# Mutating a minibinder against KdsC

The target was KdsC, the 3-deoxy-D-manno-octulosonate 8-phosphate phosphatase of bacterial lipopolysaccharide synthesis.

Target sequence: MALATPINDPRLLDRLRQIRLLALDVDGVLTDGRLYFQADGVEIKAFHTQDGLGIKLLRRAGIQVALLTGRESSMVSHRAAALGIDHVFQSCEDKLATLRELCRRKNLSLEQVAYCGDDLPDLAAIQRAGIGITVPGAPPYIHALADWVTLRSGGHGAVREICDTLLEAQGHRDALVDTYLHVQH

Starting binder, 70 residues: MKLIEEMPLKGKKSYKLVFYLDEETNEYVVALQDEYGKLYPIDKKPNDGNESAYKELLELFKYLKKLFEQ

This is the structural model for those sequences.
């Protein structure tokens, strides 16, 4: 698997090493950004399995995970519970304010946060987080503001790529892989 | 470009949030502007003379300004 580009940038590498919280938008990041509706209006969401393992490995390394979404969805709650995700904020109208409050509660600074988003509500969080991340499908003005654009698309392993990059930057990858080889799924 | 309002962004990159009238296209625009002056339009609407486009883009600018002032 090819490593992400940011780990080869010395300025970004130092900042990646500071990250203690990965905060993620859901739609367009954990998903492909499409809304799937059944004929009766019931929404369906699809999540990528590789993202799930990436998140579990990240949490085992001591890096917390938060989901911040402007929508309300039981499917997000279910996914988060299955992965043991630390913080879930749904119906979130102000992503940066929510992030600041979470940081205050956890005695973290924004410099210790990596934030990934893909649309207008994410702009301020991307600008202010220690590492602002977006995906290839995001509009040009999101790309311009981000520190890092993933190679993989939202819902197609972008989050796994982020997790792997953070683990590598912080020196966790080899130890976690060894541990995982002794644990059954 | 006829600048209406701008706000420098705090944070890692020296961007501004700008709201302006593009006099060549006669469109109201809200954009990010980088340190070299390059514009990244967020939304734009034709100036149709009834202030509808101006008001819509002003509301977008206010929304984004509020997000960045956190």
């Amino acid at each position: 698997m090819a490593l992400a580009t940011p780990i080869n940038d010395p300025r970004l590498l130092d900042r990646l090493r500071q990250i203690r919280l990965l905060a993620l938008d859901v739609d367009g990041v954990l998903t492909d950004g499409r809304l799937y509706f059944q004929a009766d209006g019931v929404e369906i969401k699809a999540f990528h399995t590789q993202d799930g393992l990436g998140i579990k490995l990240l949490r085992r390394a001591g890096i917390q995970v938060a989901l911040l979404t402007g929508r309300e969805s039981s499917m997000v709650s279910h996914r988060a519970a299955a992965l043991g995700i630390d913080h879930v904020f749904q119906s979130c109208e102000d992503k940066l304010a929510t992030l600041r409050e979470l940081c205050r509660r956890k005695n973290l600074s924004l410099e210790q946060v990596a934030y990934c988003g893909d649309d207008l509500p994410d702009l301020a969080a991307i600008q202010r987080a220690g590492i602002g991340i977006t995906v290839p499908g995001a509009p040009p003005y999101i790309h311009a503001l981000a520190d890092w654009v993933t190679l993989r698309s939202g819902g197609h392993g972008a989050v796994r790529e982020i997790c792997d990059t953070l683990l590598e930057a912080q020196g966790h990858r080899d130890a976690l892989v060894d541990t995982y080889l002794h644990v059954q799924h | 470009m006829k600048l209406i309002e701008e706000m420098p962004l705090k944070g890692k990159k020296s961007y501004k949030l700008v709201f302006y009238l593009d006099e060549e296209t006669n469109e109201y625009v809200v954009a990010l502007q980088d340190e070299y002056g390059k514009l990244y339009p967020i939304d734009k609407k034709p100036n149709d003379g009834n202030e509808s486009a101006y008001k819509e883009l002003l509301e977008l600018f206010k929304y984004l300004k509020k997000l960045f002032e956190q």

The site on KdsC combined a largely hydrophobic helical surface (L120, P121, L123, A124, Y141, A144, L145) with a polar border including Q127, R128 and D147. All structures were computed rather than measured, as was every judgment of stronger, weaker or unchanged binding. Each candidate was made from the current lead and compared with it.

## K10→P

Binder loop residue K10 lay against target R128 and hydrogen-bonded through its backbone to target Q127. The predicted verdict on K10→P was essentially unchanged binding, so the starting design stayed. Proline kept both contacts, suggesting that neither required lysine.

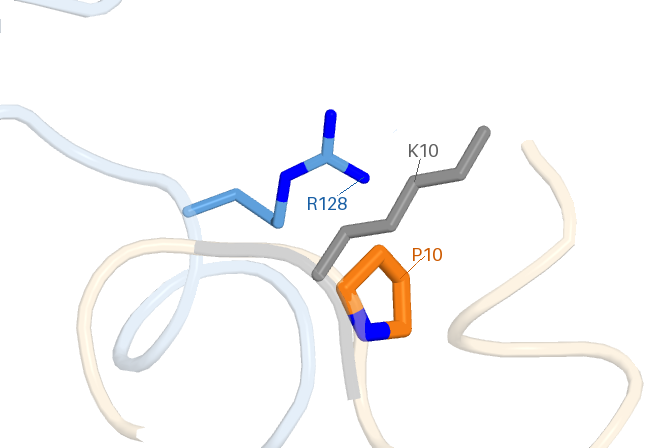
K10→P beside target R128, with the old side chain gray, the new one orange and the target's residues blue. Here and below, any dashes link polar atoms that lie close in one sampled model; a bond that most other predictions lack is treated as absent in the text.

## Y15→F and Y40→F

Binder Y15, in a loop, touched target A144 and L145 and hydrogen-bonded to the A144 backbone; Y40, on the fourth strand, touched target Y141 and A144. Under the two mutations, predicted affinity went up, and this became the current lead. Both rings kept their packing, while the hydrogen bond vanished. This nonpolar patch may not repay the cost of desolvating a hydroxyl, though neither mutation was tested alone.

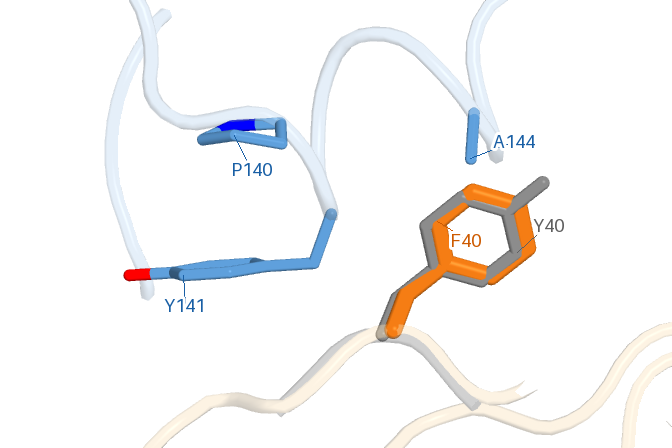
Y40→F beside target P140, Y141 and A144.

## K10→P with F15 and F40

In the current lead, binder K10 retained only its backbone bond to target Q127. With K10→P, the modelled association seemed to improve, and proline was carried forward. It packed against target R128, while binder L9 and I42 reached target Q127 and L120, respectively. Proline's rigidity may have steadied the loop in a way that paid off only in this background.

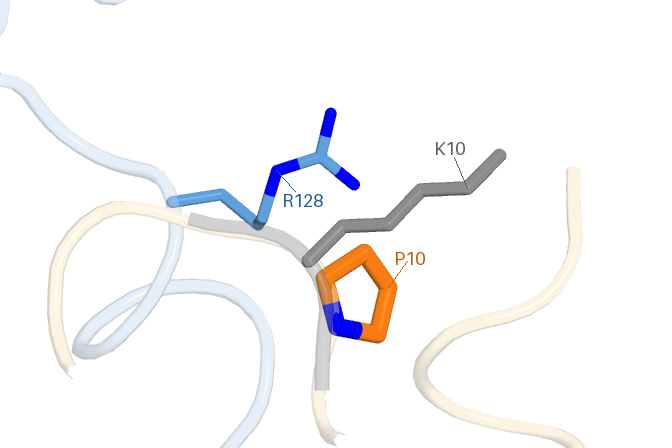
K10→P beside target R128.

## K12→N

Binder loop residue K12, although near the like-charged target R15, formed a salt bridge with target D147 and hydrogen bonds to the target backbone at I126, Q127 and A129. Once asparagine was introduced, the computed interaction weakened sharply, and the candidate was dropped. N12 made no lasting contact, and binder K13 lost part of its hold. A short, neutral amide probably could not anchor the loop.

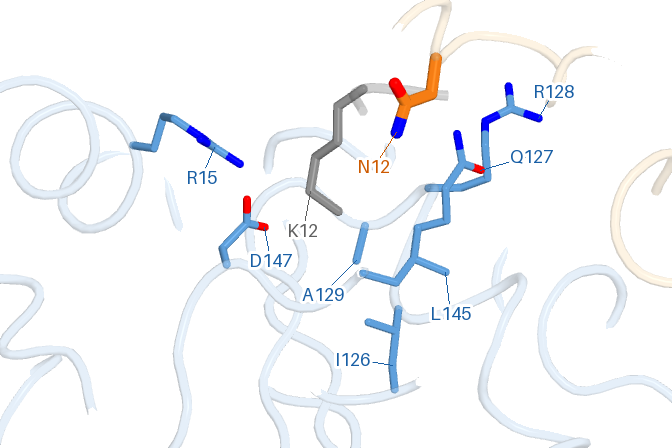
K12→N amid target R15, I126, Q127, A129 and D147.

## F15→Y and N50→D

Binder F15 rested on target A144 and L145; loop residue N50 had no regular target partner. The binder with both mutations was predicted to underperform the current lead and was discarded. Y15 regained its bond to A144, while D50 stayed unengaged. A costly hydroxyl would fit, but so would an effect of the added negative charge.

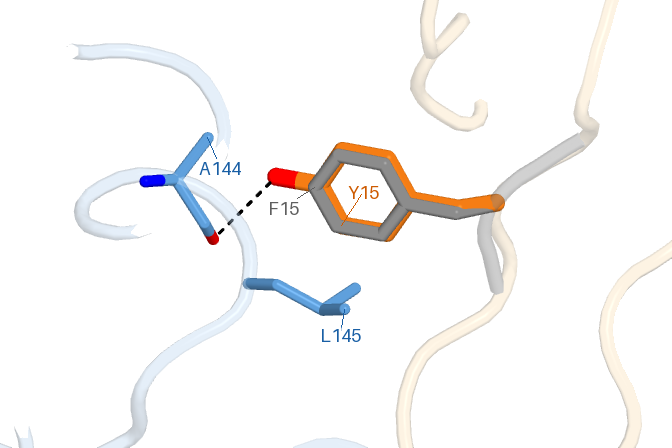
F15→Y beside target A144 and L145.

## L67→M

L67, on the binder's helix, only grazed target L96, L120, P121 and A124. The computed verdict on L67→M was much the same binding, so leucine stayed. Methionine settled against target P121, L123 and A124, its closer packing perhaps offset by the cost of ordering a flexible chain.

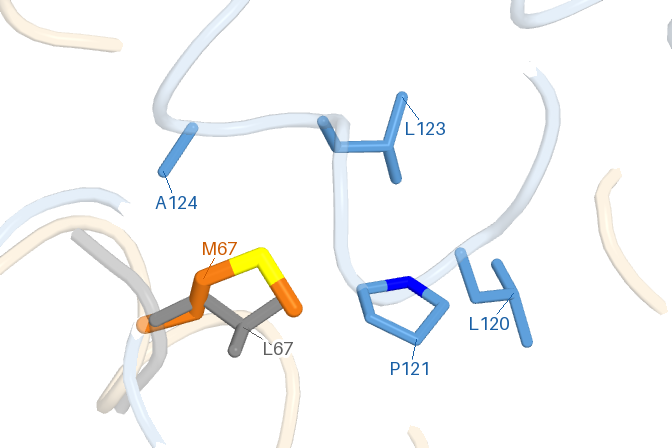
L67→M beside target L120, P121, L123 and A124.

## P10→W and L67→A

Binder P10 contacted target Q127 and R128, while L67 skimmed the hydrophobic surface. Under these mutations, predicted affinity went down, and neither was kept. Tryptophan preserved the backbone bond to Q127 but lost R128, and alanine merely brushed target L96 and A124. Binder L9 and K13 also lost contacts, hinting at a looser loop, although trimming L67 could have contributed.

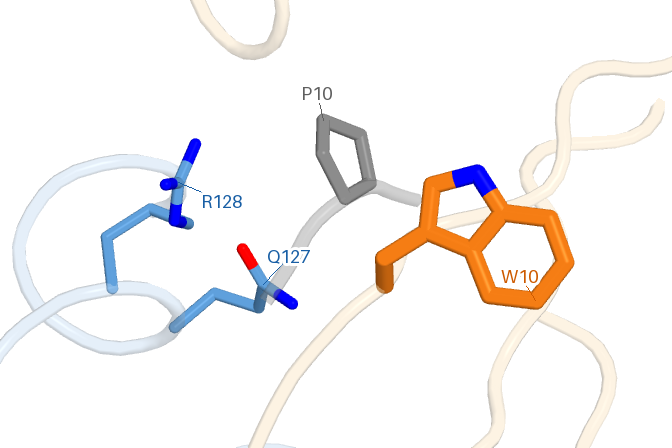
P10→W beside target Q127 and R128.

## K13→T and F15→Y

Binder loop residue K13 hydrogen-bonded to the target backbone at A144, L145 and A146, lay against target L145 and D147, and held target Q127 through its own backbone. F15 covered target A144 and L145. With both mutations, the modelled association seemed to deteriorate greatly, and the current lead stood. T13 only packed against Q127, and binder K12 lost hydrogen bonds, while Y15 bonded to A144 again. Lysine's ammonium group probably suited the carbonyls at this helix end, but the two effects were not separated.

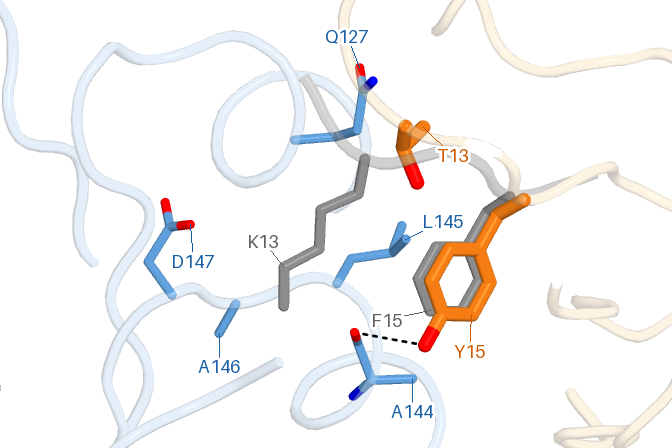
K13→T and F15→Y near target Q127, A144, L145, A146 and D147.

## E24→K, L64→V and L67→M

Binder loop residue E24 had no persistent target contact; on the helix, L64 touched target L120 and L67 remained loosely engaged. Once all three mutations were introduced, the predicted interaction strengthened, making this the current lead. V64 met target L123, M67 covered target L120, P121 and A124, and K24 stayed free. Binder Y63 and F68 gained target L120 and R128, respectively. The helix may have seated better, but L67→M alone had been neutral, and the charge reversal could also have mattered.

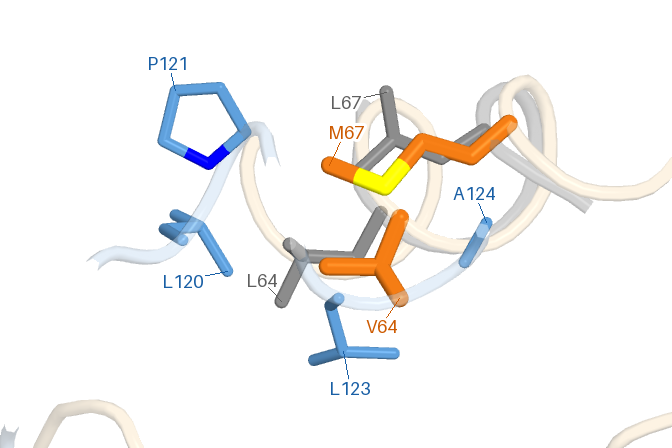
L64→V and L67→M beside target L120, P121, L123 and A124.

## K13→V and Y63→F

Binder K13 bonded to the target backbone from A144 to A146, and helical Y63 leaned on target L120. This candidate was predicted to fall far short of the current lead and was set aside. F63 still touched L120, whereas V13 kept only the backbone bond to target Q127. That made the lost lysine the likelier cause, without isolating it.

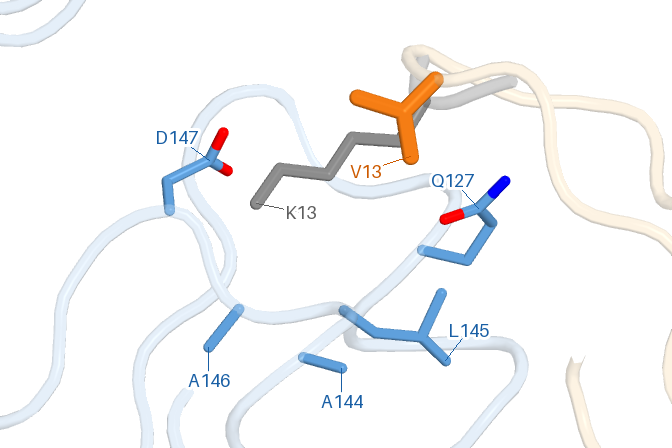
K13→V near target Q127, A144, L145, A146 and D147.

## P10→S, K13→F and Q70→I

Binder P10 bonded to target Q127, and K13 to the target's helix end. The binder's terminal Q70 touched target D94 and A97, with a backbone bond to target R100. The predicted verdict was greatly reduced binding, and nothing was retained. S10 added a hydrogen bond to target R128, but I70 scarcely reached R100. F13 packed against target L145 and D147 without lysine's side-chain bonds. Losses at either position 13 or 70 could have outweighed serine's new bond.

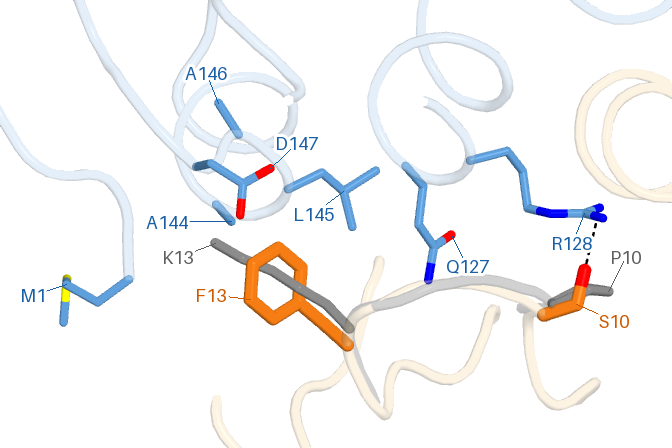
K13→F and P10→S near target Q127, R128, L145 and D147.

## L32→Y

L32, on the binder's third strand, nestled against target Y141 and L145. Under L32→Y, computed affinity fell steeply, so leucine stayed. Tyrosine kept both partners and added target L123, but binder L9 lost its bond to target Q127 and I42 left target L120. The larger, more polar ring probably disturbed the surrounding fit.

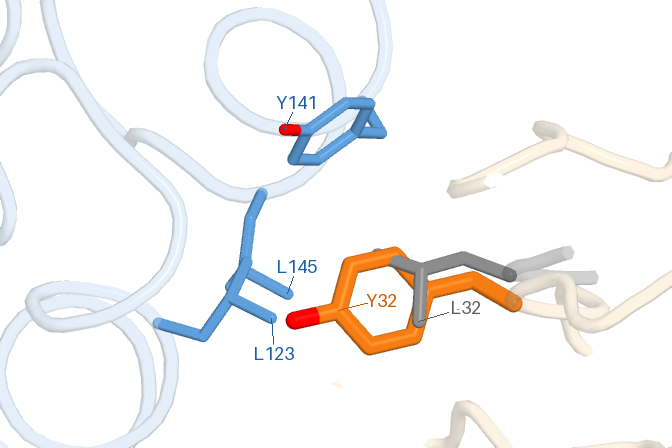
L32→Y beside target L123, Y141 and L145.

## F40→Y and M67→Q

Binder F40 lay on target Y141 and A144, and M67 on target L120, P121 and A124. With these mutations, the modelled association seemed to hold, and the current lead remained. Y40 kept the same partners; Q67 touched P121 and A124 and hydrogen-bonded to the L120 and A124 backbone. Those bonds may have compensated for reduced hydrophobic contact.

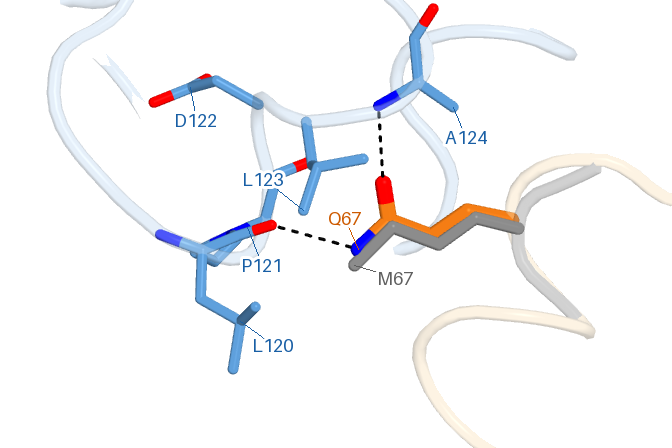
M67→Q beside target residues L120 through A124.

## F40→Y and M67→L

Binder F40 again started on target Y141 and A144, and M67 on target L120, P121 and A124. Once both were replaced, the predicted interaction persisted largely unaltered, and the current lead stood. Y40 packed as before, while L67 kept only P121. The exact packing at position 67 apparently mattered little.

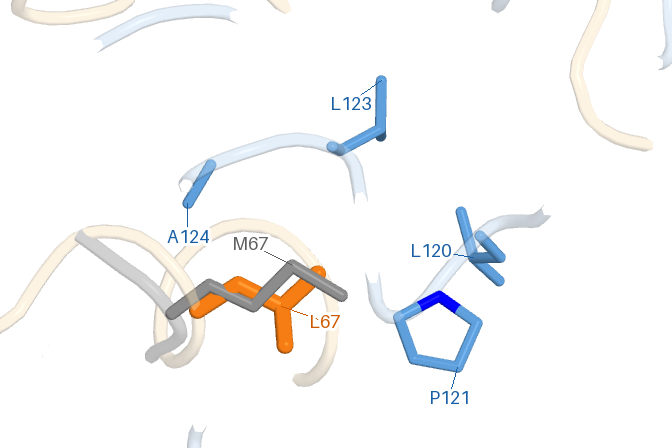
M67→L beside target L120, P121, L123 and A124.

## K12→R

Binder K12 had its salt bridge to target D147, its bonds to the target backbone, and packing against target A129, G130 and I131. The binder with K12→R was predicted to roughly match the current lead, so lysine stayed. Arginine, still near target R15, kept only G130 and a backbone-to-backbone bond with target Q127. The contacts do not explain this tolerance; given asparagine's result, length or positive charge may have mattered more than any particular bond.

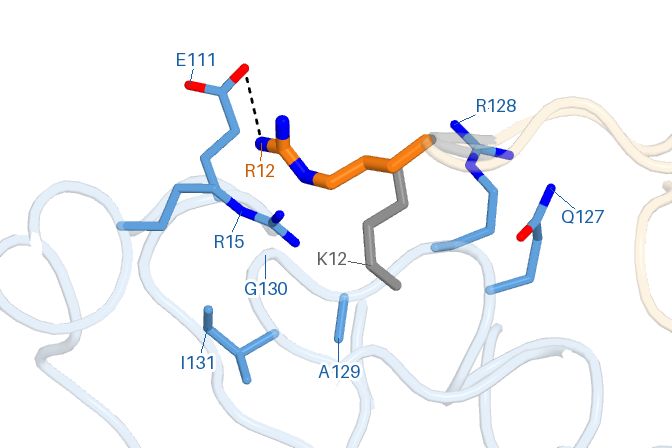
K12→R near target R15, Q127, A129, G130 and I131.

## K13→Y

Binder K13 still bonded to the target backbone at A144, L145 and A146. The computed verdict on K13→Y was reduced binding, and lysine was retained. Tyrosine kept the backbone bond to target Q127 and both touched and hydrogen-bonded to target D147, but lost the helix-end bonds. A neutral hydroxyl was presumably only a partial substitute for the ammonium group.

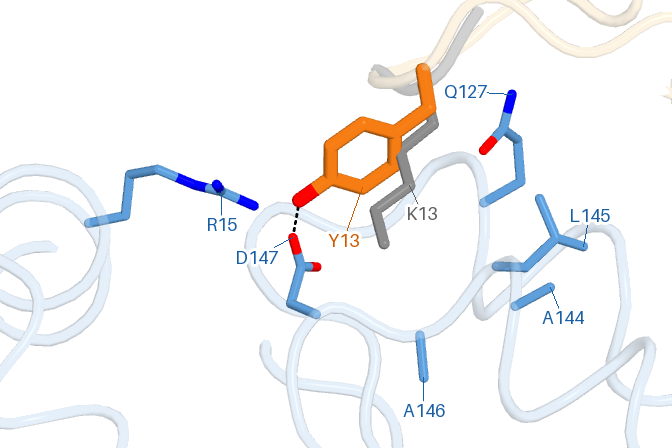
K13→Y near target Q127, A144, L145, A146 and D147.

## The resulting binder

The best design was the ninth candidate, carrying K10→P, Y15→F, E24→K, Y40→F, L64→V and L67→M. It was predicted to bind far better than the start, with a confidently modelled interface.

Final sequence: MKLIEEMPLPGKKSFKLVFYLDEKTNEYVVALQDEYGKLFPIDKKPNDGNESAYKELLELFKYVKKMFEQ

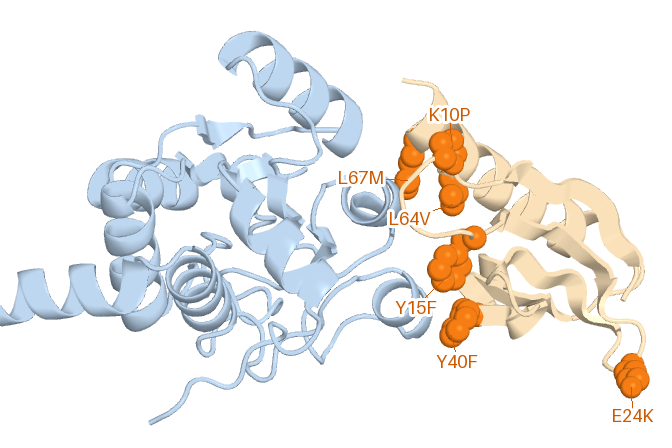
The whole final complex, with the target pale blue, the binder pale orange and side chains that differ from the start as orange spheres.

## What KdsC wants from a binder

The predictions favored two long, positively charged side chains in the binder's loop: lysine or arginine at 12, and lysine at 13 to reach the target backbone from A144 to A146. Proline at 10 helped once F15 and F40 were present.

They also favored nonpolar cover for target Y141, A144 and L145 from binder F15, L32 and an aromatic residue at 40, where tyrosine was tolerated. On the binder's helix, Y63, V64, M67 and F68 covered the target surface from L120 to A124, with leucine or glutamine also acceptable at 67.

The clearest things to avoid, by these predictions, were a short neutral residue at binder position 12, the loss of lysine at 13, and a bulky tyrosine at 32, even though it touched more of the target.